Designing a minibinder against an SDR family oxidoreductase

The target is an SDR family NAD(P)-dependent oxidoreductase from Pseudomonadota, possibly a single domain of it.

Target sequence: MSTWFITGCSTGLGRHFAQTVLERGHNAVVTARNPEKIDDFVAIYPNTALALALDVTNKQQVQKTVQAAQARFGAIDVLLNNPDTVIALP

Starting binder sequence: MARYIVDVAEGDDDLPFPPPADLDQPYFRITIAEPRADGSVPVRARKLRPDGSIIDERRVDLPPALSPDERRRLAARIFLDVVEAAQ

Modelled complex:
């Protein structure tokens, strides 16, 4: 079991990665600009999913979101960057 | 600190995703190409050095006639298999 941090989870590949990560029993920090589009992951996986708002162009929000992810799950083992949603971890 | 950085691309293998800043360890990239004339979809999973050279590559062709959502779901499962095998 590992902790994944996944950008761009509202649609497309990012959403399917988030679903697959959670189905396999990993922790997932799922992120999107509008977290209402990813709240269903928390409803289905309340113990292993954390849904956070993230605008990847906002450095302060990236820092806060990474800190919240670390507070919830500890170390982040995998950063999954989808197209147009690339970040670097501090 | 993350142990693995993963970049994802649809379409062209040559999408210009820069490696994460200060990367000092191998990373993974998955590419889902446009369907071929017969409808099959090439998926390529690569393990890369920080300089962009290839350590390892797995190729899988997805069957034709998958919907876009089915294609993405199967590609995600293939990719997790690759990343999990490297742990």
């Amino acid at each position: 079991m590992s902790t994944w941090f996944i950008t761009g989870c509202s649609t497309g590949l990012g959403r399917h990665f988030a679903q697959t990560v959670l189905e396999r029993g990993h922790n997932a920090v799922v992120t999107a600009r509008n977290p209402e589009k990813i709240d269903d992951f928390v409803a289905i996986y309340p113990n292993t999913a954390l849904a956070l708002a993230l605008d990847v162009t906002n450095k302060q929000q990236v820092q806060k979101t990474v800190q919240a992810a670390q507070a919830r799950f500890g170390a982040i083992d995998v950063l999954l960057n989808n197209p147009d949603t690339v970040i670097a971890l501090p | 600190m993350a142990r693995y950085i993963v970049d994802v691309a649809e379409g062209d293998d040559d999408l210009p995703f820069p490696p994460p800043a200060d990367l000092d360890q191998p990373y993974f990239r998955i590419t889902i190409a446009e369907p071929r004339a017969d409808g099959s979809v090439p998926v390529r999973a690569r393990k890369l050095r920080p300089d962009g050279s290839i350590i390892d590559e797995r190729r899988v062709d997805l069957p034709p006639a998958l919907s876009p959502d089915e294609r993405r779901r199967l590609a995600a499962r293939i990719f997790l298999d690759v990343v999990e095998a490297a742990q």

All structures and binding outcomes here are computational predictions, and none has been measured.

The first candidate changes the binder's tyrosine 4 to phenylalanine and arginine 72 to histidine. Tyr4, in the first strand, makes backbone hydrogen bonds with the target's Asp77 and Leu79 and rests on its Val78. Arg72, in the helix, lies against the target's Gly12, Leu13 and His16. The binder bearing both replacements is predicted to stick better than the starting design, and becomes the baseline on which further changes are made. Phe4 keeps the tyrosine's contacts, while His72 keeps the arginine's and adds a hydrogen bond to the backbone of the target's Leu13. That bond may help, though the two replacements cannot be judged separately.

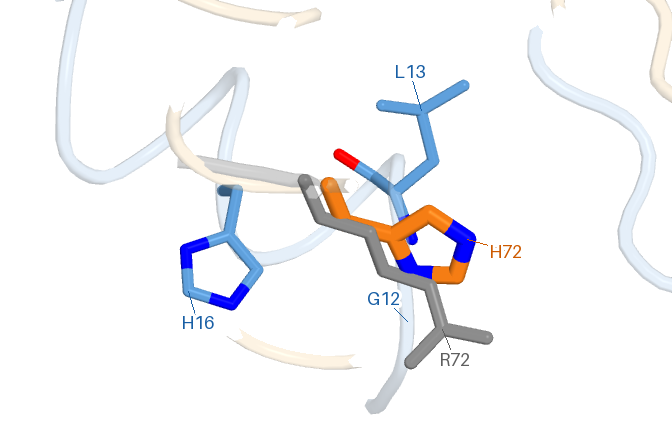
Arginine 72 to histidine beside the target's Gly12, Leu13 and His16, with the old side chain gray, the new one orange and target residues blue. Dashes in these pictures mark polar contacts in a single prediction; a bond that most other predictions lack is treated as absent in the text.

Next come valine 6 to leucine, aspartate 22 to alanine and phenylalanine 28 to proline. Val6 pairs with the backbone of the target's Leu79 and Asn81 and touches its Leu80; the other two have no steady target contact. The set is predicted to be highly detrimental to binding. Leu6 reaches further, to the target's Trp4 and Val78, but His72 loses its hydrogen bond. Proline lacks a backbone NH and may disrupt the binder's second strand.

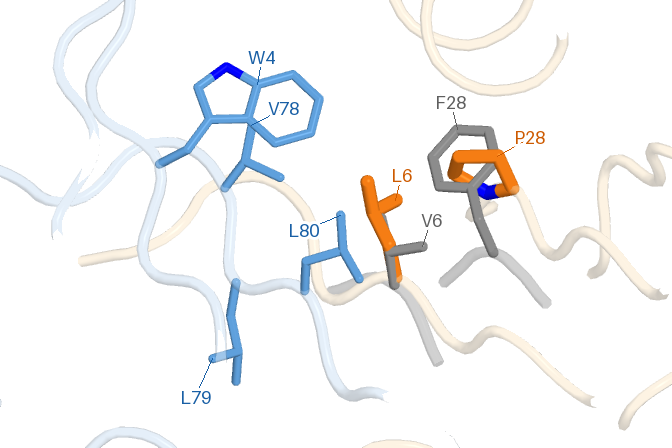
Valine 6 to leucine and phenylalanine 28 to proline, with the target's Trp4, Val78, Leu79 and Leu80.

Now take valine 8 to tyrosine, aspartate 69 to tyrosine and leucine 80 to tryptophan. Val8 nestles among the target's Leu13, Phe17, Leu80 and Asn82, and Asp69 hydrogen-bonds to its His16. The binder's Leu80 lies against the target's Trp4, Phe17, Thr20, Val21 and Arg24. These replacements are expected to weaken the complex greatly. No reliable binding arrangement emerges, perhaps because the large rings crowd sites fitted to smaller groups.

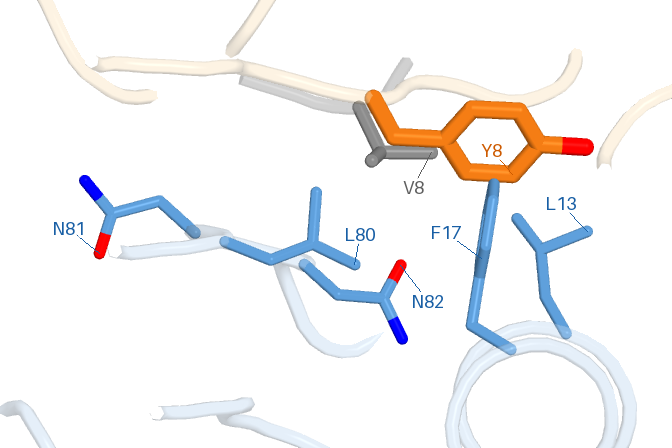
Valine 8 to tyrosine, with the target's Leu13, Phe17, Leu80, Asn81 and Asn82.

Another candidate combines arginine 3 to leucine, aspartate 7 to glutamate and arginine 77 to phenylalanine. Arg3 holds the target's Asp77 through a salt bridge and backbone bonding, Asp7 hydrogen-bonds to its Asn81, and Arg77 only grazes its helix. Predicted affinity decreases. Leu3 settles on the target's Ile76, Val78 and Leu79, and Phe77 on its Thr20, but the bonds made by the binder's positions 3, 7 and 72 disappear. The added packing apparently cannot repay them.

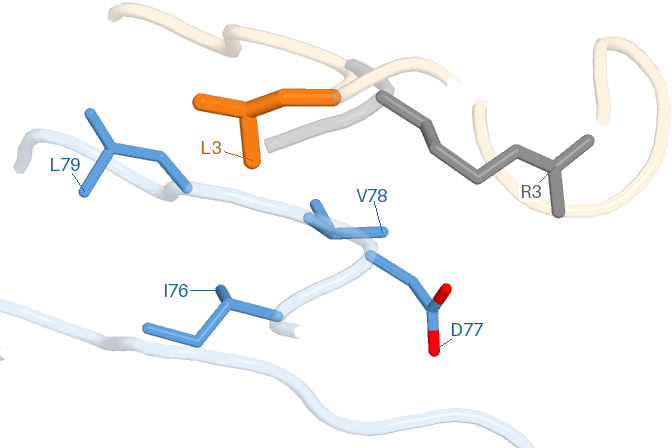
Arginine 3 to leucine, with the target's Ile76, Asp77, Val78 and Leu79.

Within the binder's helix, consider alanine 75 to methionine, alanine 76 to glycine and leucine 80 to methionine. Ala75 brushes the target's Leu13, Ala76 sits on its His16 and Phe17, and Leu80 occupies the site beside its Trp4 and Thr20. Grafting these onto the baseline greatly loosens the predicted grip. The binder finds no dependable placement. Glycine may destabilize the helix, and the long methionines may fit poorly.

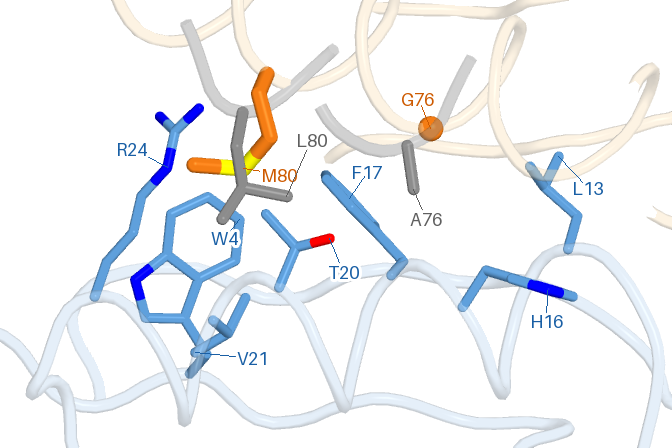
Leucine 80 to methionine and alanine 76 to glycine, with target residues including Trp4, His16, Phe17 and Thr20.

The next replacements are arginine 73 to tyrosine, leucine 80 to glutamine and glutamine 87 to histidine. Arg73 leans on the target's His16, Leu80 covers the patch between its Trp4 and Arg24, and Gln87 has only glancing contacts. This binder is predicted to stick far worse than the baseline. Tyr73 gains a hydrogen bond to the target's Glu23, and Gln80 bonds to its Thr20 and Val21, yet Gln80 leaves Phe17 and the binder's Asp69 and His72 lose their bonds. Burying a long polar side chain may cost more than its new bonds return.

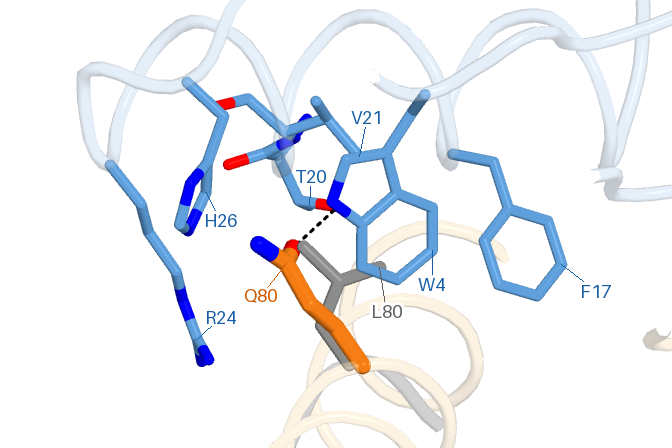
Leucine 80 to glutamine, with the target's Trp4, Phe17, Thr20, Val21, Arg24 and His26.

Histidine 72 to tryptophan is then paired with leucine 80 to phenylalanine. His72 bonds to the backbone of the target's Leu13, and Leu80 spans its Trp4, Phe17 and Arg24. The pair is predicted to harm binding severely. Trp72 keeps the packing without the hydrogen bond, while Phe80 trades the target's Phe17 for His26. Both rings may be too large to seat the helix well.

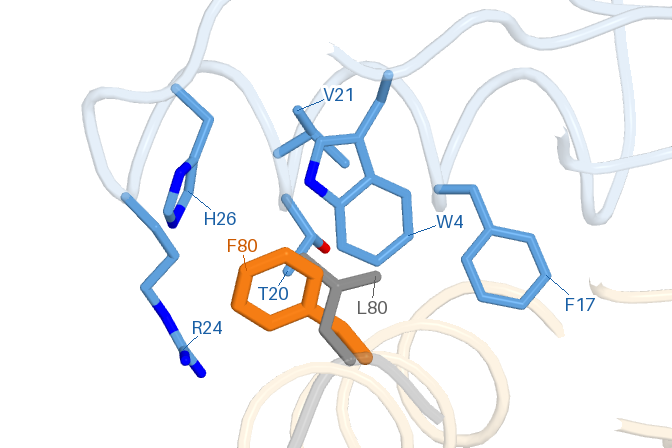
Leucine 80 to phenylalanine, with the target's Trp4, Phe17, Thr20, Val21, Arg24 and His26.

A conservative set follows: phenylalanine 4 to tyrosine, arginine 77 to lysine and aspartate 81 to asparagine. Phe4 rests on the target's Val78, Arg77 skims its helix, and Asp81 forms a salt bridge with its Arg24. The complex is expected to weaken. Tyr4 keeps its backbone bonds but leaves Val78, Lys77 stays peripheral, and His72 loses its bond. Asn81 offers Arg24 only a neutral hydrogen bond, so lost charge pairing is one plausible cause.

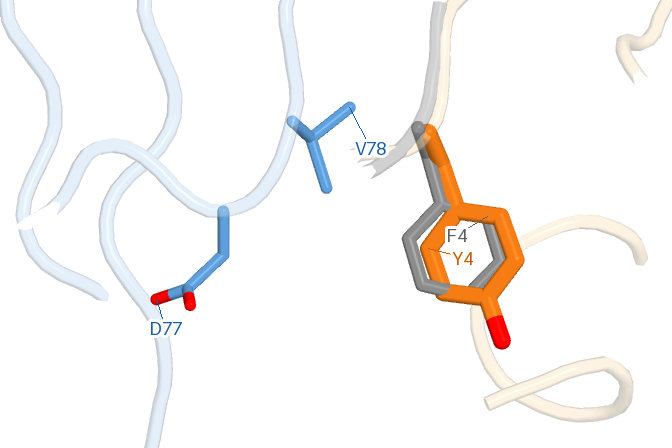
Phenylalanine 4 to tyrosine, with the target's Asp77 and Val78.

Now consider aspartate 69 to threonine, arginine 77 to glutamine and glutamate 84 to serine. Asp69 bonds to the target's His16, Arg77 makes little contact, and Glu84 engages its Arg24 and His26. This variant's computed affinity falls. Thr69 and Gln77 hardly reach the target, and Ser84 has no steady contact. The shorter, neutral replacements for the two acids probably leave useful polar partners unserved.

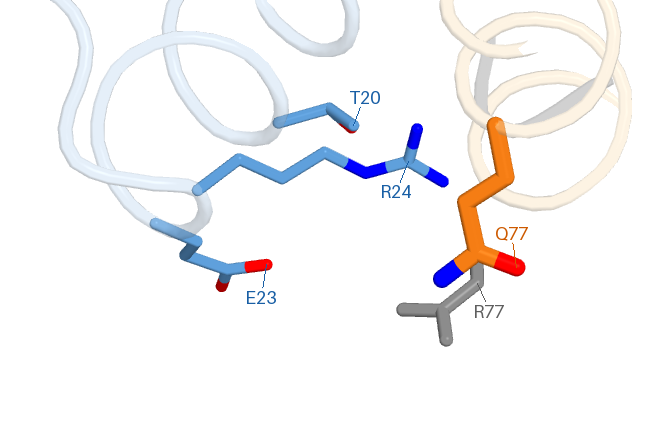
Arginine 77 to glutamine, with the target's Thr20, Glu23 and Arg24.

Next are histidine 72 to asparagine and leucine 80 to aspartate. His72 sits against the target's Gly12, Leu13 and His16, and Leu80 against the largely nonpolar patch around its Trp4 and Phe17. Adding these to the baseline is predicted to loosen its hold drastically. No trustworthy complex is obtained. Burying a charge at position 80 is probably costly, and asparagine may not replace the histidine ring's packing.

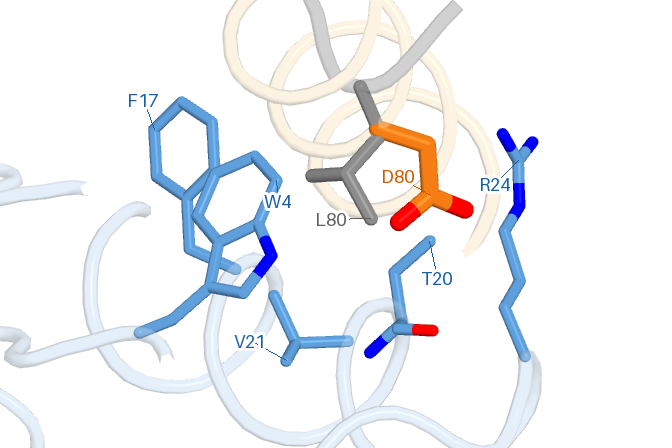
Leucine 80 to aspartate, overlaid on the earlier design's pose, with the target's Trp4, Phe17, Thr20, Val21 and Arg24.

Another candidate carries glutamate 10 to glycine, aspartate 69 to histidine and leucine 80 to phenylalanine. Glu10 grazes the target's Leu13, Asp69 bonds to its His16, and Leu80 fills the site by its Trp4. The resulting binder is modelled as sticking much less well. Its placement is too uncertain to read contacts from, but Phe80 is shared with an earlier large loss, which suggests that bulk is unwelcome there.

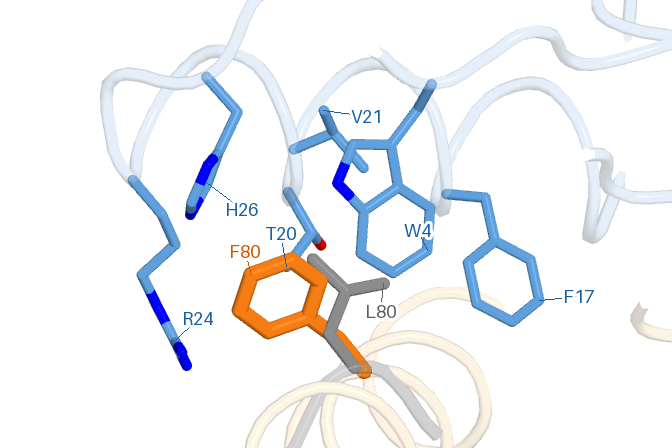
Leucine 80 to phenylalanine, with the target's Trp4, Phe17, Thr20, Val21, Arg24 and His26.

Now take methionine 1 to isoleucine, leucine 80 to valine and glutamine 87 to leucine. The terminal residues only brush the target, whereas Leu80 meets its Trp4, Phe17, Thr20, Val21 and Arg24. The set is predicted to be roughly neutral for binding, and the baseline stays. Val80 keeps all of those neighbours except Val21, and the termini remain marginal. A smaller, branched side chain seems sufficient for this site.

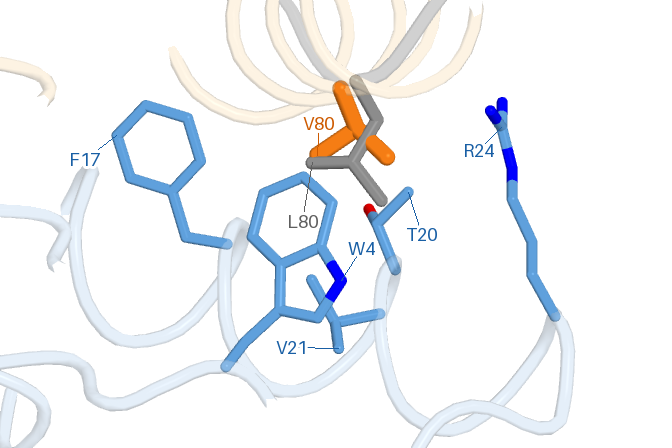
Leucine 80 to valine, with the target's Trp4, Phe17, Thr20, Val21 and Arg24.

Alanine 76 to glycine is next combined with aspartate 81 to glutamate. Ala76 lies on the target's His16 and Phe17, and Asp81 pairs with its Arg24. The replacements are expected to weaken the complex substantially. Gly76 scarcely touches the target, Glu81 forms no salt bridge, and the binder's Leu80 slips off the target's Phe17. The alanine's methyl group and the aspartate's precise reach may both matter.

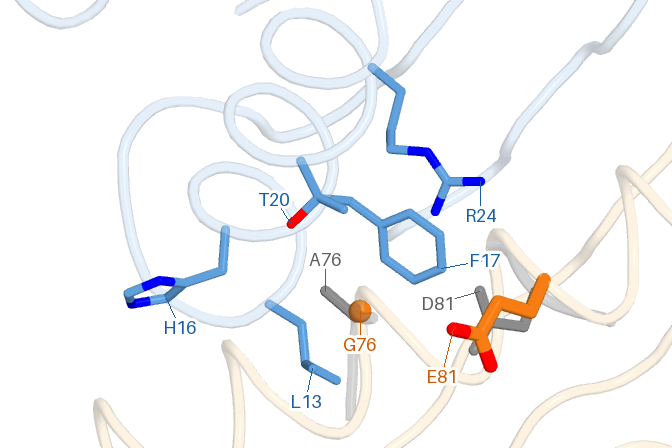
Alanine 76 to glycine and aspartate 81 to glutamate, with the target's Leu13, His16, Phe17, Thr20 and Arg24.

Then come alanine 2 to arginine and arginine 73 to leucine. Ala2 lightly touches the target from Ile76 to Leu79, and Arg73 rests on its His16. Predicted affinity drops. Leu73 keeps that contact and Arg2 only brushes the target's Asp77. However, the binder's Arg3 gives up its backbone bond to Asp77 and turns toward the target's Leu89 and Pro90, while Asp69 loses its bond. Fraying at the end of the paired strand may be responsible.

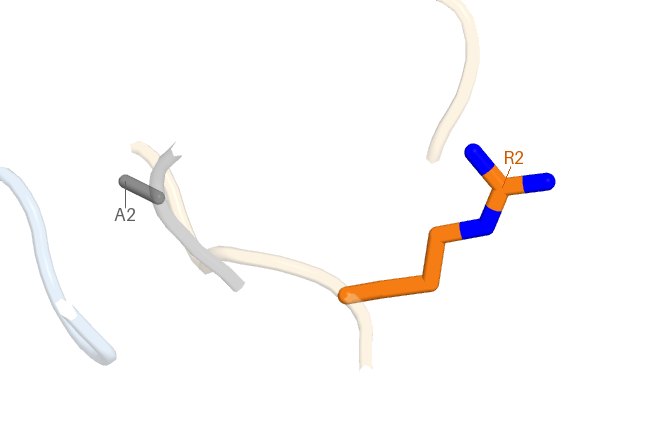
Alanine 2 to arginine, with the old binder overlaid on the new pose and no target residue near enough to draw.

The next candidate has valine 6 to leucine, isoleucine 30 to arginine and leucine 80 to threonine. Val6 pairs with the target's strand and touches its Leu80, Ile30 has no steady target contact, and the binder's Leu80 sits between the target's Trp4 and Arg24. Grafting these on improves the predicted grip, and all three enter the new baseline. Leu6 keeps the valine's contacts, Arg30 stays clear of the target, and Thr80 meets the target's Trp4, Thr20 and Arg24. The binder's Asp7 and Glu84 gain packing on the target's Asn81 and His26 respectively. Threonine, shaped like valine, may let the helix settle more snugly, although no replacement is isolated. Leu6 also appeared in the candidate with Pro28, so it is unlikely to have caused that loss alone.

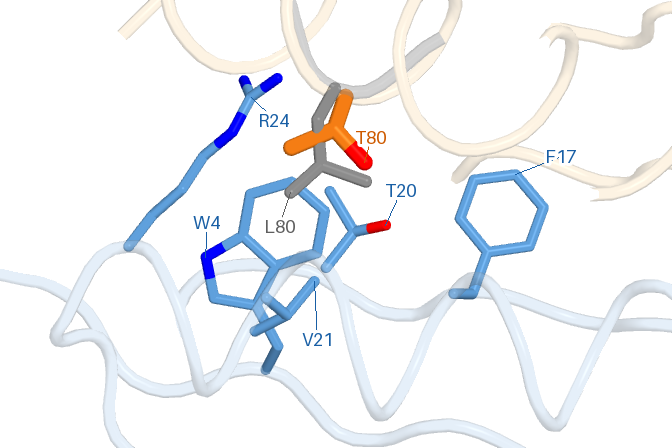
Leucine 80 to threonine, with the target's Trp4, Phe17, Thr20, Val21 and Arg24.

Consider now aspartate 22 to alanine and aspartate 24 to glycine, both in a loop, with lysine 47 to leucine in the third strand. None of the original residues steadily contacts the target. This binder is predicted to stick worse than the new baseline. Its pose shifts, Gly24 brushes the target's Val56, Lys59 and Val62, and His72 loses its hydrogen bond. The effect may be indirect, through the binder's own shape.

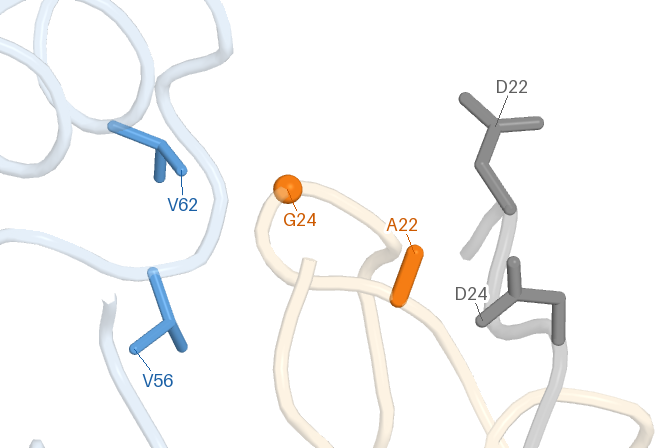
Aspartate 24 to glycine and aspartate 22 to alanine, with the old binder overlaid on the new pose and the target's Val56 and Val62.

Leucine 15 to valine and leucine 48 to valine alter a loop and the third strand, where neither leucine has a steady target contact. Together they are predicted to be detrimental to binding. The valines also stay off the target, yet Asp7 and His72 lose their hydrogen bonds to it. The contacts do not reveal why, though altered packing within the binder is possible.

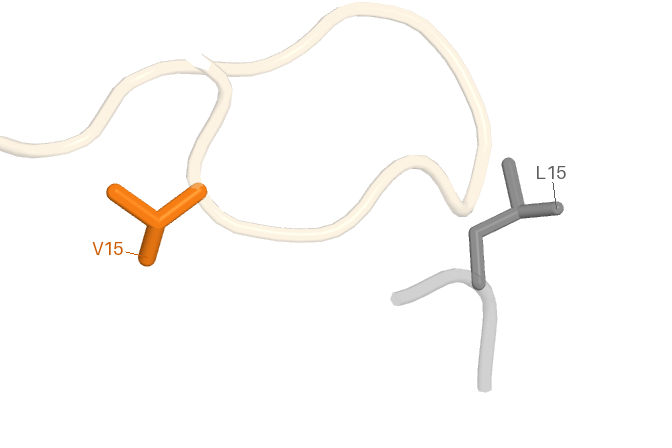
Leucine 15 to valine, with the old binder overlaid on the new pose and no target residue near enough to draw.

Aspartate 24 to glycine and lysine 47 to leucine are also tried as a pair, again at positions without steady target contact. They are expected to weaken the complex. Neither new residue engages the target, but the binder's Asp7 and Glu84 lose their packing on its Asn81 and His26. The link is unclear, but the predicted loss evidently does not require Ala22.

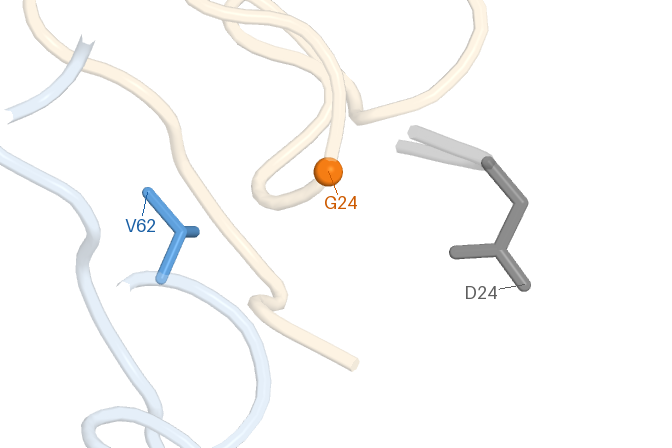
Aspartate 24 to glycine, with the old binder overlaid on the new pose and the target's Val62.

The best design overall carries tyrosine 4 to phenylalanine, valine 6 to leucine, isoleucine 30 to arginine, arginine 72 to histidine and leucine 80 to threonine. It is predicted to bind far better than the starting design, with a confidently modelled interface.

Final binder sequence: MARFILDVAEGDDDLPFPPPADLDQPYFRRTIAEPRADGSVPVRARKLRPDGSIIDERRVDLPPALSPDERHRLAARIFTDVVEAAQ

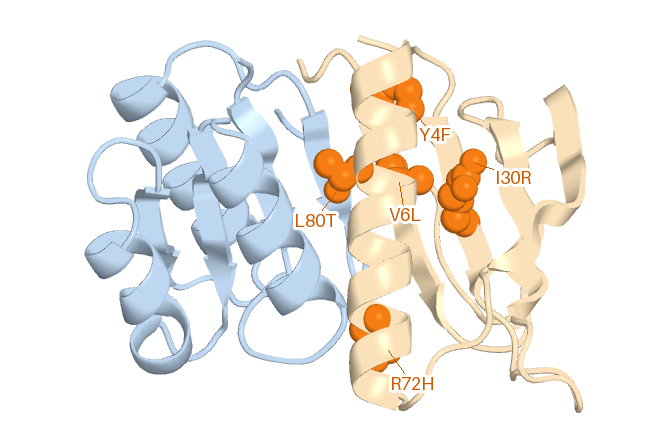
The whole final complex, with the target pale blue, the binder pale orange and the side chains that differ from the start as orange spheres.

The predictions favor a binder that presents a strand and a helix. The strand, from position 3 to position 8, pairs with the backbone of the target's Asp77, Leu79 and Asn81. It is best served by Arg3 for the salt bridge to the target's Asp77, Asp7 for its Asn81, and nonpolar residues at 4, 6 and 8, with a compact Val8 against the target's Leu13 and Phe17.

On the binder's helix, the predictions favor His72 bonding to the backbone of the target's Leu13, Asp69 beside its His16, and Ala76 and Phe79 against its Phe17. Position 80 suits a compact branched side chain, with threonine in the best design and valine or leucine tolerated. Asp81 and Glu84 supply the negative charge for the target's Arg24, and Glu84 also reaches its His26.

The predictions disfavor aromatic, long unbranched or charged residues at binder position 80, glycine at 76, proline in the second strand, and changes to the acids facing the target's His16 and Arg24. Because these replacements come in groups, each preference is an inference, and even positions away from the interface cannot be assumed free to change.